# Designing an antibody against a bacterial Smr domain-containing protein

Target: MRRNEHQSKRIKVQDEIRLRQLTVDEALFRLEQYLHDAFMAGLIQVIVIHGKGTGTLRRAIQKVLAEHPLVKSFRLGEYGEGGAGVTIVQLADK

Starting antibody Fv, numbered sequentially along each chain: VH: QVQLQQPGAELVKPGASVKLSCKASGYDFTRAYMNWVKQRPGQGLEWIGNIFPANGRTNYNEKFKRKATLTVDTSSSTAYMQLSSLTSDDSAVYYCVRRYYIFSPDSYWGQGTLVTVSA VL: DIVMTQAAPSVSVTPGESVSISCRSSKSVTLIFEYTMLYWFLQRPGQSPQLLIYRASNRASGVPDRFSGSGSGTAFTLRISRVEAEDVGVYYCLQTGVTPYTFGAGTKLELK

Structure prediction before any mutation:
Amino acid sequence: MRRNEHQSKRIKVQDEIRLRQLTVDEALFRLEQYLHDAFMAGLIQVIVIHGKGTGTLRRAIQKVLAEHPLVKSFRLGEYGEGGAGVTIVQLADK
Amino acid sequence: QVQLQQPGAELVKPGASVKLSCKASGYDFTRAYMNWVKQRPGQGLEWIGNIFPANGRTNYNEKFKRKATLTVDTSSSTAYMQLSSLTSDDSAVYYCVRRYYIFSPDSYWGQGTLVTVSA
Amino acid sequence: DIVMTQAAPSVSVTPGESVSISCRSSKSVTLIFEYTMLYWFLQRPGQSPQLLIYRASNRASGVPDRFSGSGSGTAFTLRISRVEAEDVGVYYCLQTGVTPYTFGAGTKLELK
């Protein structure tokens, strides 16, 4: 008899999401789902990894973040945070 | 199956307030905006505002900011709109409408509540 | 506020023929990267509005392929081919690119 089946655990929400090399449609769909999951998990700050590229994906992501109900503020990453390849997001208060 | 249940009608007196309900089922109430839309008889549609149930954040059409107050009760998956200081101009059908924020390939409408402000 | 203009308050069409309904916005309703936040609804007599087209050109689930949307920027068109009796009602465009969200005044489709 197998004794050690994997116990079901609540999925732990990571404090970063990787959206590099996705189409804008795919990235924005995943971002929408992720922001809700992160907010409900009580995360305060999350990192959105979109890459540098031509900037198309970055600008699409930041446009959505600017008006998203669960986003308080955001900024590009600084040195040591991933630079212009990431956006640092502060989630809305309760 | 997504459903938005609204009472069919409310008869109210001028000057009073009414609180309209919209009970949601069949989806995660906290993932989508609940919108409210006004339609006077024989006239077009006006967006009143919306509320995001996860944190109660609201956006109001400035035209309705002093008329309508949007709230939610997440424990009962119910959205509310209170209309204050009712006049005959407030007589209309009021819809609740679920829409996701950006990518809304569907739009679910309640059946509407007919509010009649009797003279 | 973005003003949505449906210039024709009504259109009459012979069953089986085609019709186009226009909608113009006073400003672009496009988010970056061509996401046009423009929607079309049909309200049949006595019913709630029903979504037909989302993001200018995409048919909602269950909507027949004789409905199509086109346009970008500030000018949008809903085309209905092979019009049937069940298509009678008022057609509204809606923009959700900028709050407040705004509807066009509606275009009533009638059969000749």

All structures and binding outcomes here are computer predictions rather than laboratory measurements.

## 1. What does heavy-chain Asn55Glu + Arg57Val + Phe103Met with light-chain Ile32Val do?

Result: It is predicted to bind far worse than the reference, initially the starting design. Heavy-chain Asn55 and Arg57 hydrogen-bond to target Pro69's backbone, while Phe103 rests on target Leu28 and light-chain Ile32 on target Arg59 and Ala60. The mutant has no reliable pose, leaving the cause open.

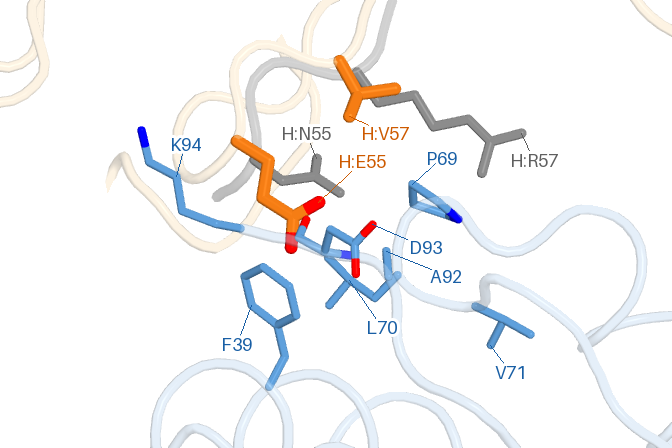
Heavy-chain Asn55Glu + Arg57Val overlaid on the reference pose near target Phe39, Pro69 and Leu70, with old side chains gray, new orange and target blue. Only one of the repeated predictions is pictured each time, with dashes for its possible hydrogen bonds; the text goes by what most predictions agree on, which may be fewer bonds.

## 2. How does heavy-chain Asp28Ser + Phe52Tyr + Ala54Ser with light-chain Gly97Arg fare?

Result: Predicted binding is far worse. Heavy-chain Tyr52 keeps phenylalanine's contacts with target Pro69 and Leu70, Ser54 meets target Phe39, and Ser28 loses a marginal contact. Light-chain Arg97 even gains a salt bridge to target Glu67, so the contacts do not explain the drop.

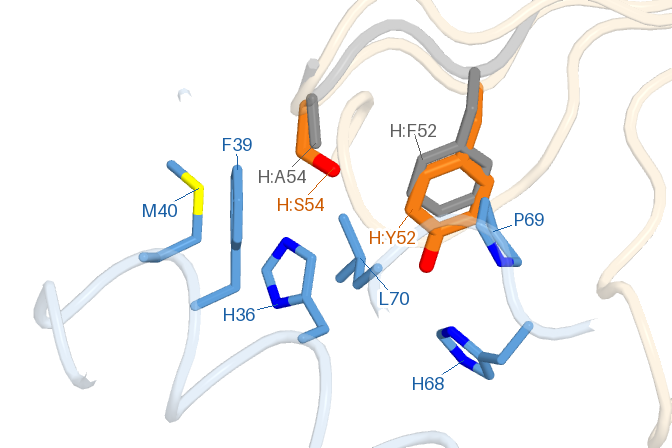
Heavy-chain Phe52Tyr + Ala54Ser near target Phe39, Pro69 and Leu70.

## 3. What about heavy-chain Phe52Leu + Ala54Met + Ile102Tyr + Phe103Asp?

Result: This mutant is predicted to bind far worse and finds no dependable pose. In the reference, heavy-chain Phe52, Ile102 and Phe103 cover target Pro69/Leu70, Val64 and Leu28, respectively. Placing charged aspartate against leucine may be costly, though no change is tested alone.

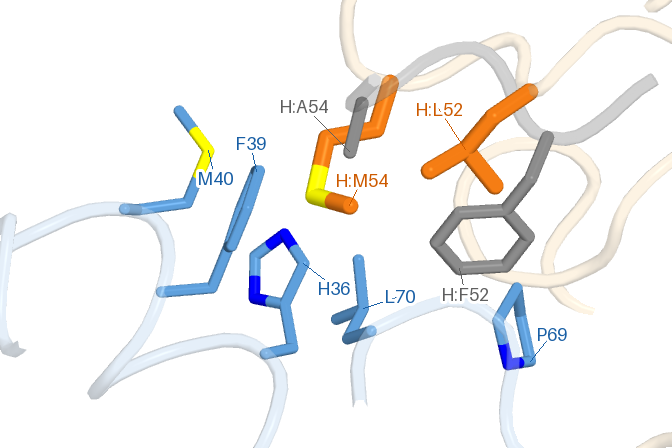
Heavy-chain Ala54Met + Phe52Leu near target Phe39, Pro69 and Leu70.

## 4. What follows from heavy-chain Arg31Phe + Tyr33Trp + Ile102Val with light-chain Tyr35Arg?

Result: Far worse binding is predicted, with the pose unresolved. Phenylalanine cannot reproduce heavy-chain Arg31's salt bridge to target Asp37, and light-chain Tyr35 gives up a ring that lies against target Val24, Asp25 and Leu28. Either loss could matter.

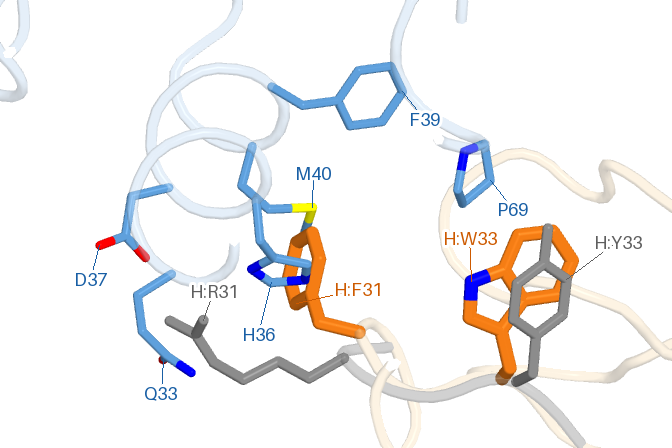
Heavy-chain Arg31Phe + Tyr33Trp overlaid on the reference pose near target His36, Asp37 and Pro69.

## 5. How does heavy-chain Phe103Tyr with light-chain Leu31Met compare?

Result: Predicted binding is about the same, and the reference stays. Heavy-chain Tyr103 leaves target Leu28 and only grazes Glu32, while light-chain Met31 preserves leucine's contact with target Lys63. The Leu28 contact from this position therefore seems dispensable.

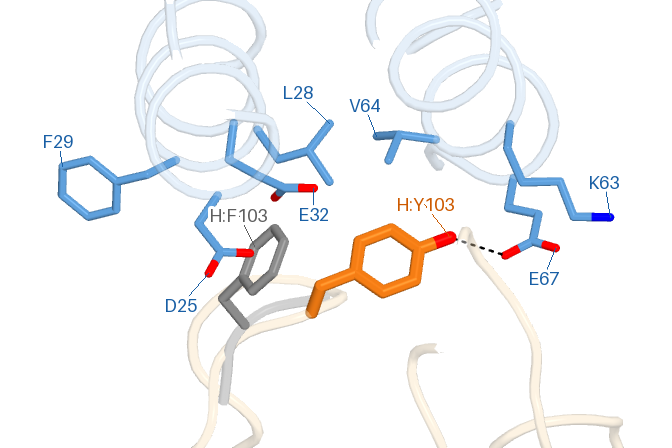
Heavy-chain Phe103Tyr near target Leu28, Phe29 and Glu32.

## 6. What does light-chain Ile32Leu + Tyr35Gln do?

Result: The pair is predicted to bind worse. Light-chain Leu32 loses isoleucine's hold on target Arg59 and Ala60. Gln35 merely brushes target Val24 and Asp25, without tyrosine's hydrogen bonds to Asp25. Side-chain shape and hydrogen bonding may both count here.

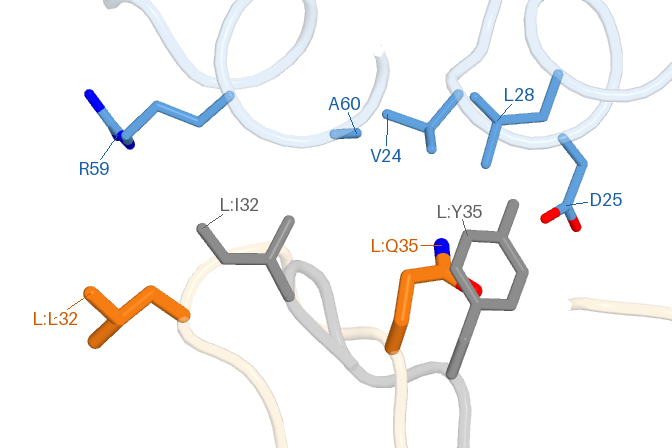
Light-chain Tyr35Gln + Ile32Leu near target Asp25, Arg59 and Ala60.

## 7. What about heavy-chain Arg31Tyr + Tyr101Asn + Ile102Thr with light-chain Ile32Leu?

Result: The prediction is far worse binding, without a trustworthy pose. Heavy-chain position 31 loses the charge that pairs with target Asp37. Smaller polar residues also replace Tyr101 and Ile102, plausibly weakening packing against target Glu32 and Val64.

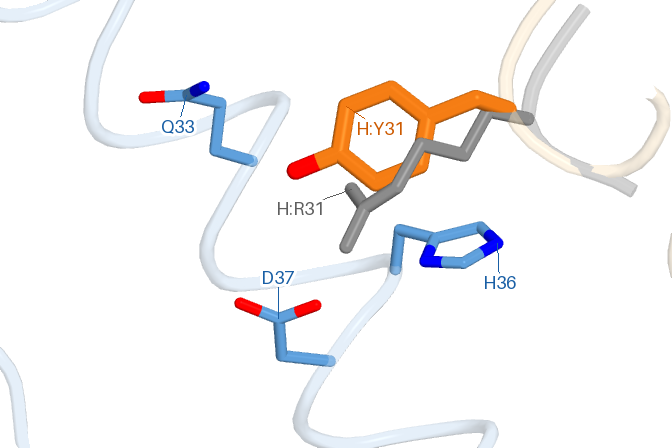
Heavy-chain Arg31Tyr near target Gln33, His36 and Asp37.

## 8. How does heavy-chain Thr30Tyr with light-chain Phe33Trp fare?

Result: It is predicted to bind far worse, and its placement is uncertain. Heavy-chain Thr30 hydrogen-bonds to target His36, and light-chain Phe33 touches target Thr56. Both replacements are bulkier, so crowding is a possible cause.

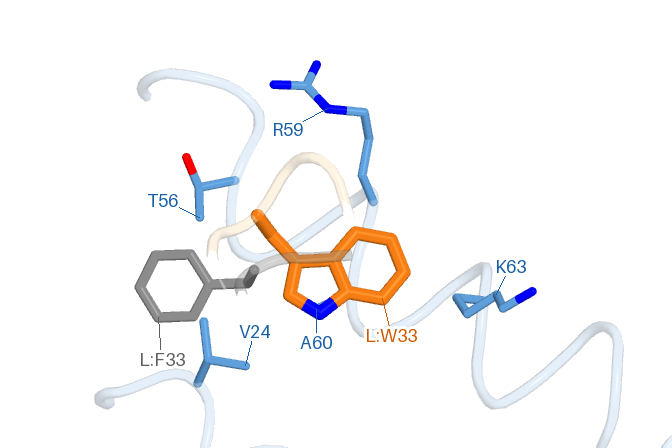
Light-chain Phe33Trp near target Thr56, Arg59 and Ala60.

## 9. What follows from heavy-chain Tyr33Phe + Asn55Val + Tyr101Phe with light-chain Leu31Phe?

Result: This mutant is predicted to bind better and becomes the reference. Heavy-chain Phe101, lacking tyrosine's hydroxyl, now packs against target Val64, Glu67 and His68 and makes a backbone hydrogen bond with Glu32. Light-chain Phe31 extends leucine's contact with target Lys63 to Val64 and Glu67.

Heavy-chain Phe33 still meets target Pro69, and Val55 keeps target Phe39 and Leu70 while giving up asparagine's hydrogen bond. Broader nonpolar packing probably helps, but the four changes share the credit.

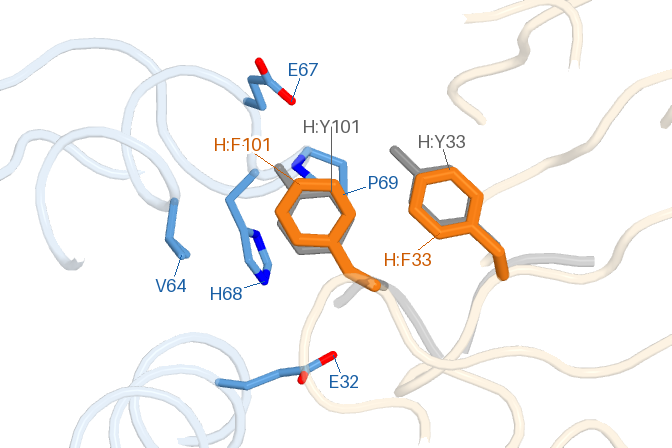
Heavy-chain Tyr101Phe + Tyr33Phe near target Glu32, Val64, His68 and Pro69.

## 10. What does heavy-chain Phe52Tyr + Tyr100Gly do?

Result: Binding is predicted to be worse. Heavy-chain Tyr52 adds a hydrogen bond to target His36, but light-chain Phe31 loses target Val64. Heavy-chain position 100 only skims target Glu32 either way, though glycine's flexibility might unsettle its CDR-H3 loop.

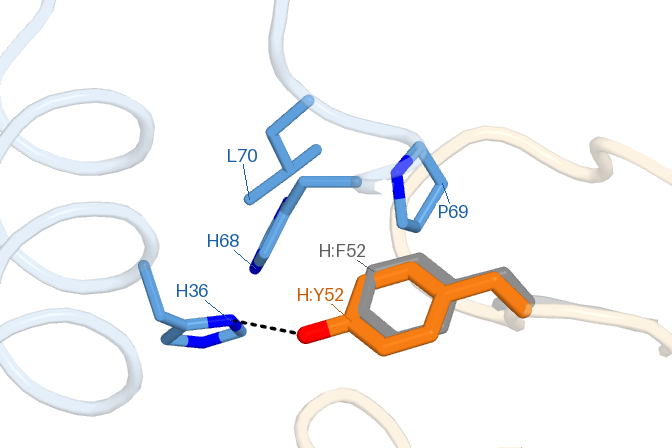
Heavy-chain Phe52Tyr near target His36, Pro69 and Leu70.

## 11. How does heavy-chain Phe33Val + Ile102Val + Phe103Tyr with light-chain Tyr35His compare?

Result: It is predicted to bind worse. Heavy-chain Val33 no longer reaches target Pro69, and Val55 slips off target Leu70. Light-chain His35 still hydrogen-bonds to target Asp25 but loses Leu28. These losses apparently outweigh gains that include backbone hydrogen bonds between heavy-chain Val102 and Tyr103 and target Glu32.

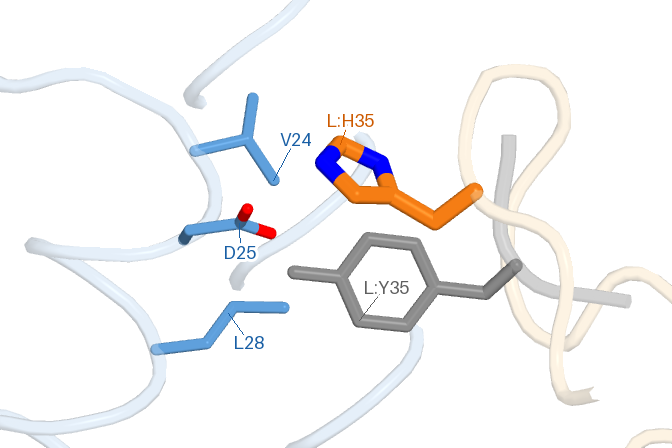
Light-chain Tyr35His near target Val24, Asp25 and Leu28.

## 12. What about heavy-chain Tyr100Gln with light-chain Phe33Ala?

Result: Predicted binding is essentially unchanged, so neither change is kept. Heavy-chain Gln100 makes fuller contact with target Glu32, while light-chain Ala33 loses target Thr56. Either both effects are small or they cancel.

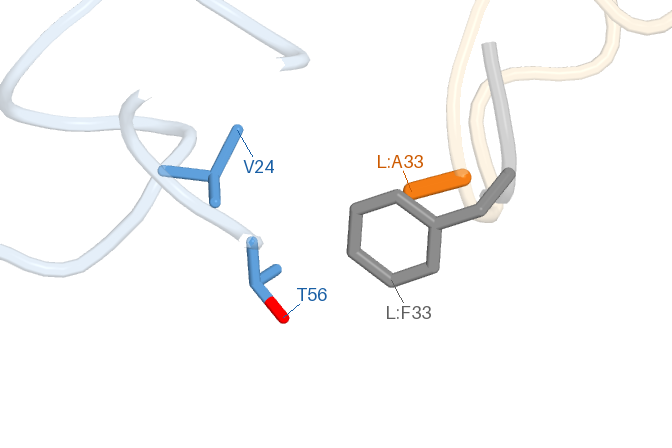
Light-chain Phe33Ala near target Val24 and Thr56.

## 13. How does heavy-chain Phe103Leu with light-chain Phe33Pro fare?

Result: The pair is predicted to bind better and becomes the reference. Heavy-chain Leu103 touches both target Leu28 and Phe29, where the outgoing phenylalanine reaches only Phe29. Light-chain Pro33 lets go of target Thr56. Leucine may fit more snugly, or proline may steady the CDR-L1 loop.

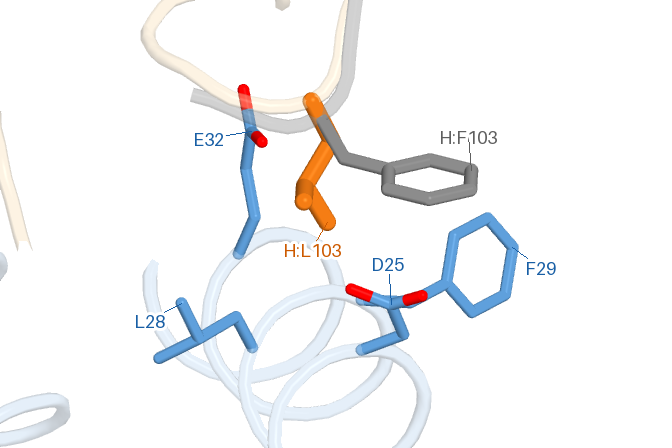
Heavy-chain Phe103Leu near target Leu28 and Phe29.

## 14. What follows from heavy-chain Ala54Leu + Pro105Thr?

Result: Binding is predicted to stay about level, and the reference remains. Heavy-chain Leu54 fills out alanine's faint contacts with target Phe39 and Leu70 and adds Met40, while position 105 makes no lasting contact. Heavy-chain Thr30 and Phe101 lose backbone hydrogen bonds, perhaps offsetting the gain.

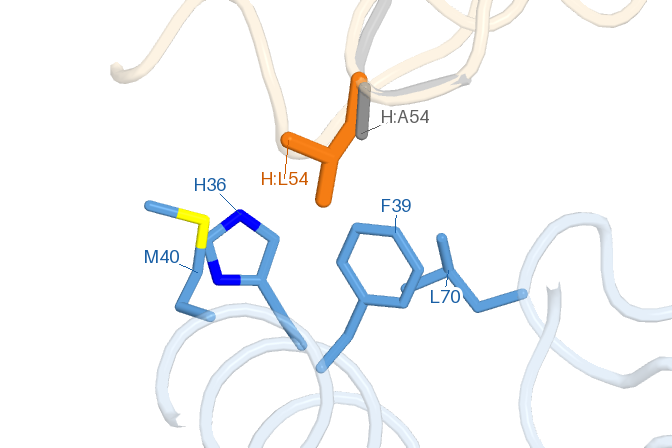
Heavy-chain Ala54Leu near target Phe39, Met40 and Leu70.

## 15. What does heavy-chain Thr30Ile with light-chain Gly97Val do?

Result: Worse binding is predicted. Heavy-chain Ile30 packs against target His36 and Met40 but lacks threonine's hydrogen bonds to His36, a plausible cause. Light-chain position 97 has no stable contact before or after.

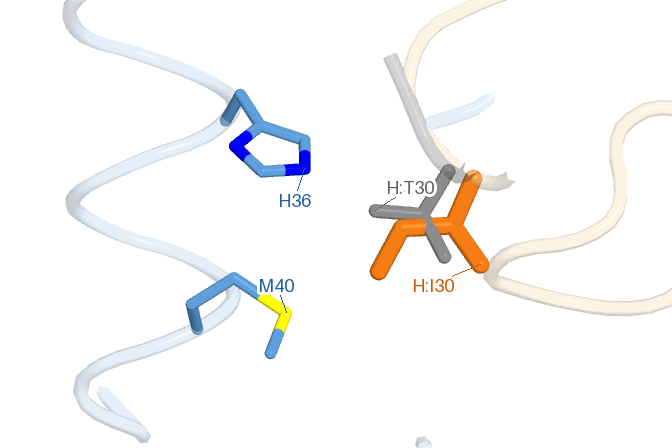
Heavy-chain Thr30Ile near target His36 and Met40.

## The overall best design

Mutant 13 is predicted to bind far better than the start. It carries heavy-chain Tyr33Phe + Asn55Val + Tyr101Phe + Phe103Leu and light-chain Leu31Phe + Phe33Pro.

Final sequence: VH: QVQLQQPGAELVKPGASVKLSCKASGYDFTRAFMNWVKQRPGQGLEWIGNIFPAVGRTNYNEKFKRKATLTVDTSSSTAYMQLSSLTSDDSAVYYCVRRYFILSPDSYWGQGTLVTVSA VL: DIVMTQAAPSVSVTPGESVSISCRSSKSVTFIPEYTMLYWFLQRPGQSPQLLIYRASNRASGVPDRFSGSGSGTAFTLRISRVEAEDVGVYYCLQTGVTPYTFGAGTKLELK

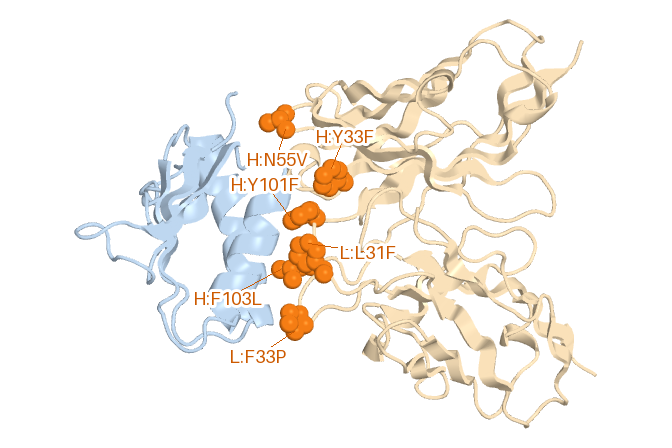
The final complex, with target pale blue, binder pale orange and changed side chains as orange spheres.

## What this target wants

The predictions favor nonpolar packing. Heavy-chain Phe101 and Ile102 and light-chain Phe31 and Ile32 cover the target stretch from Ala60 to His68. Heavy-chain Leu103 meets target Leu28 and Phe29, while Phe33, Phe52, Val55 and Arg57 gather around target Phe39, Pro69 and Leu70.

They also favor keeping three polar anchors: heavy-chain Thr30's hydroxyl for target His36, heavy-chain Arg31's positive charge for target Asp37, and light-chain Tyr35's hydrogen-bonding ring for target Asp25. Light-chain position 33 seems not to need a ring.

Although every change is tested alongside others, the predictions argue against replacing those anchors or either isoleucine, adding a hydroxyl to heavy-chain Phe52, or putting a charge at heavy-chain position 55 or 103.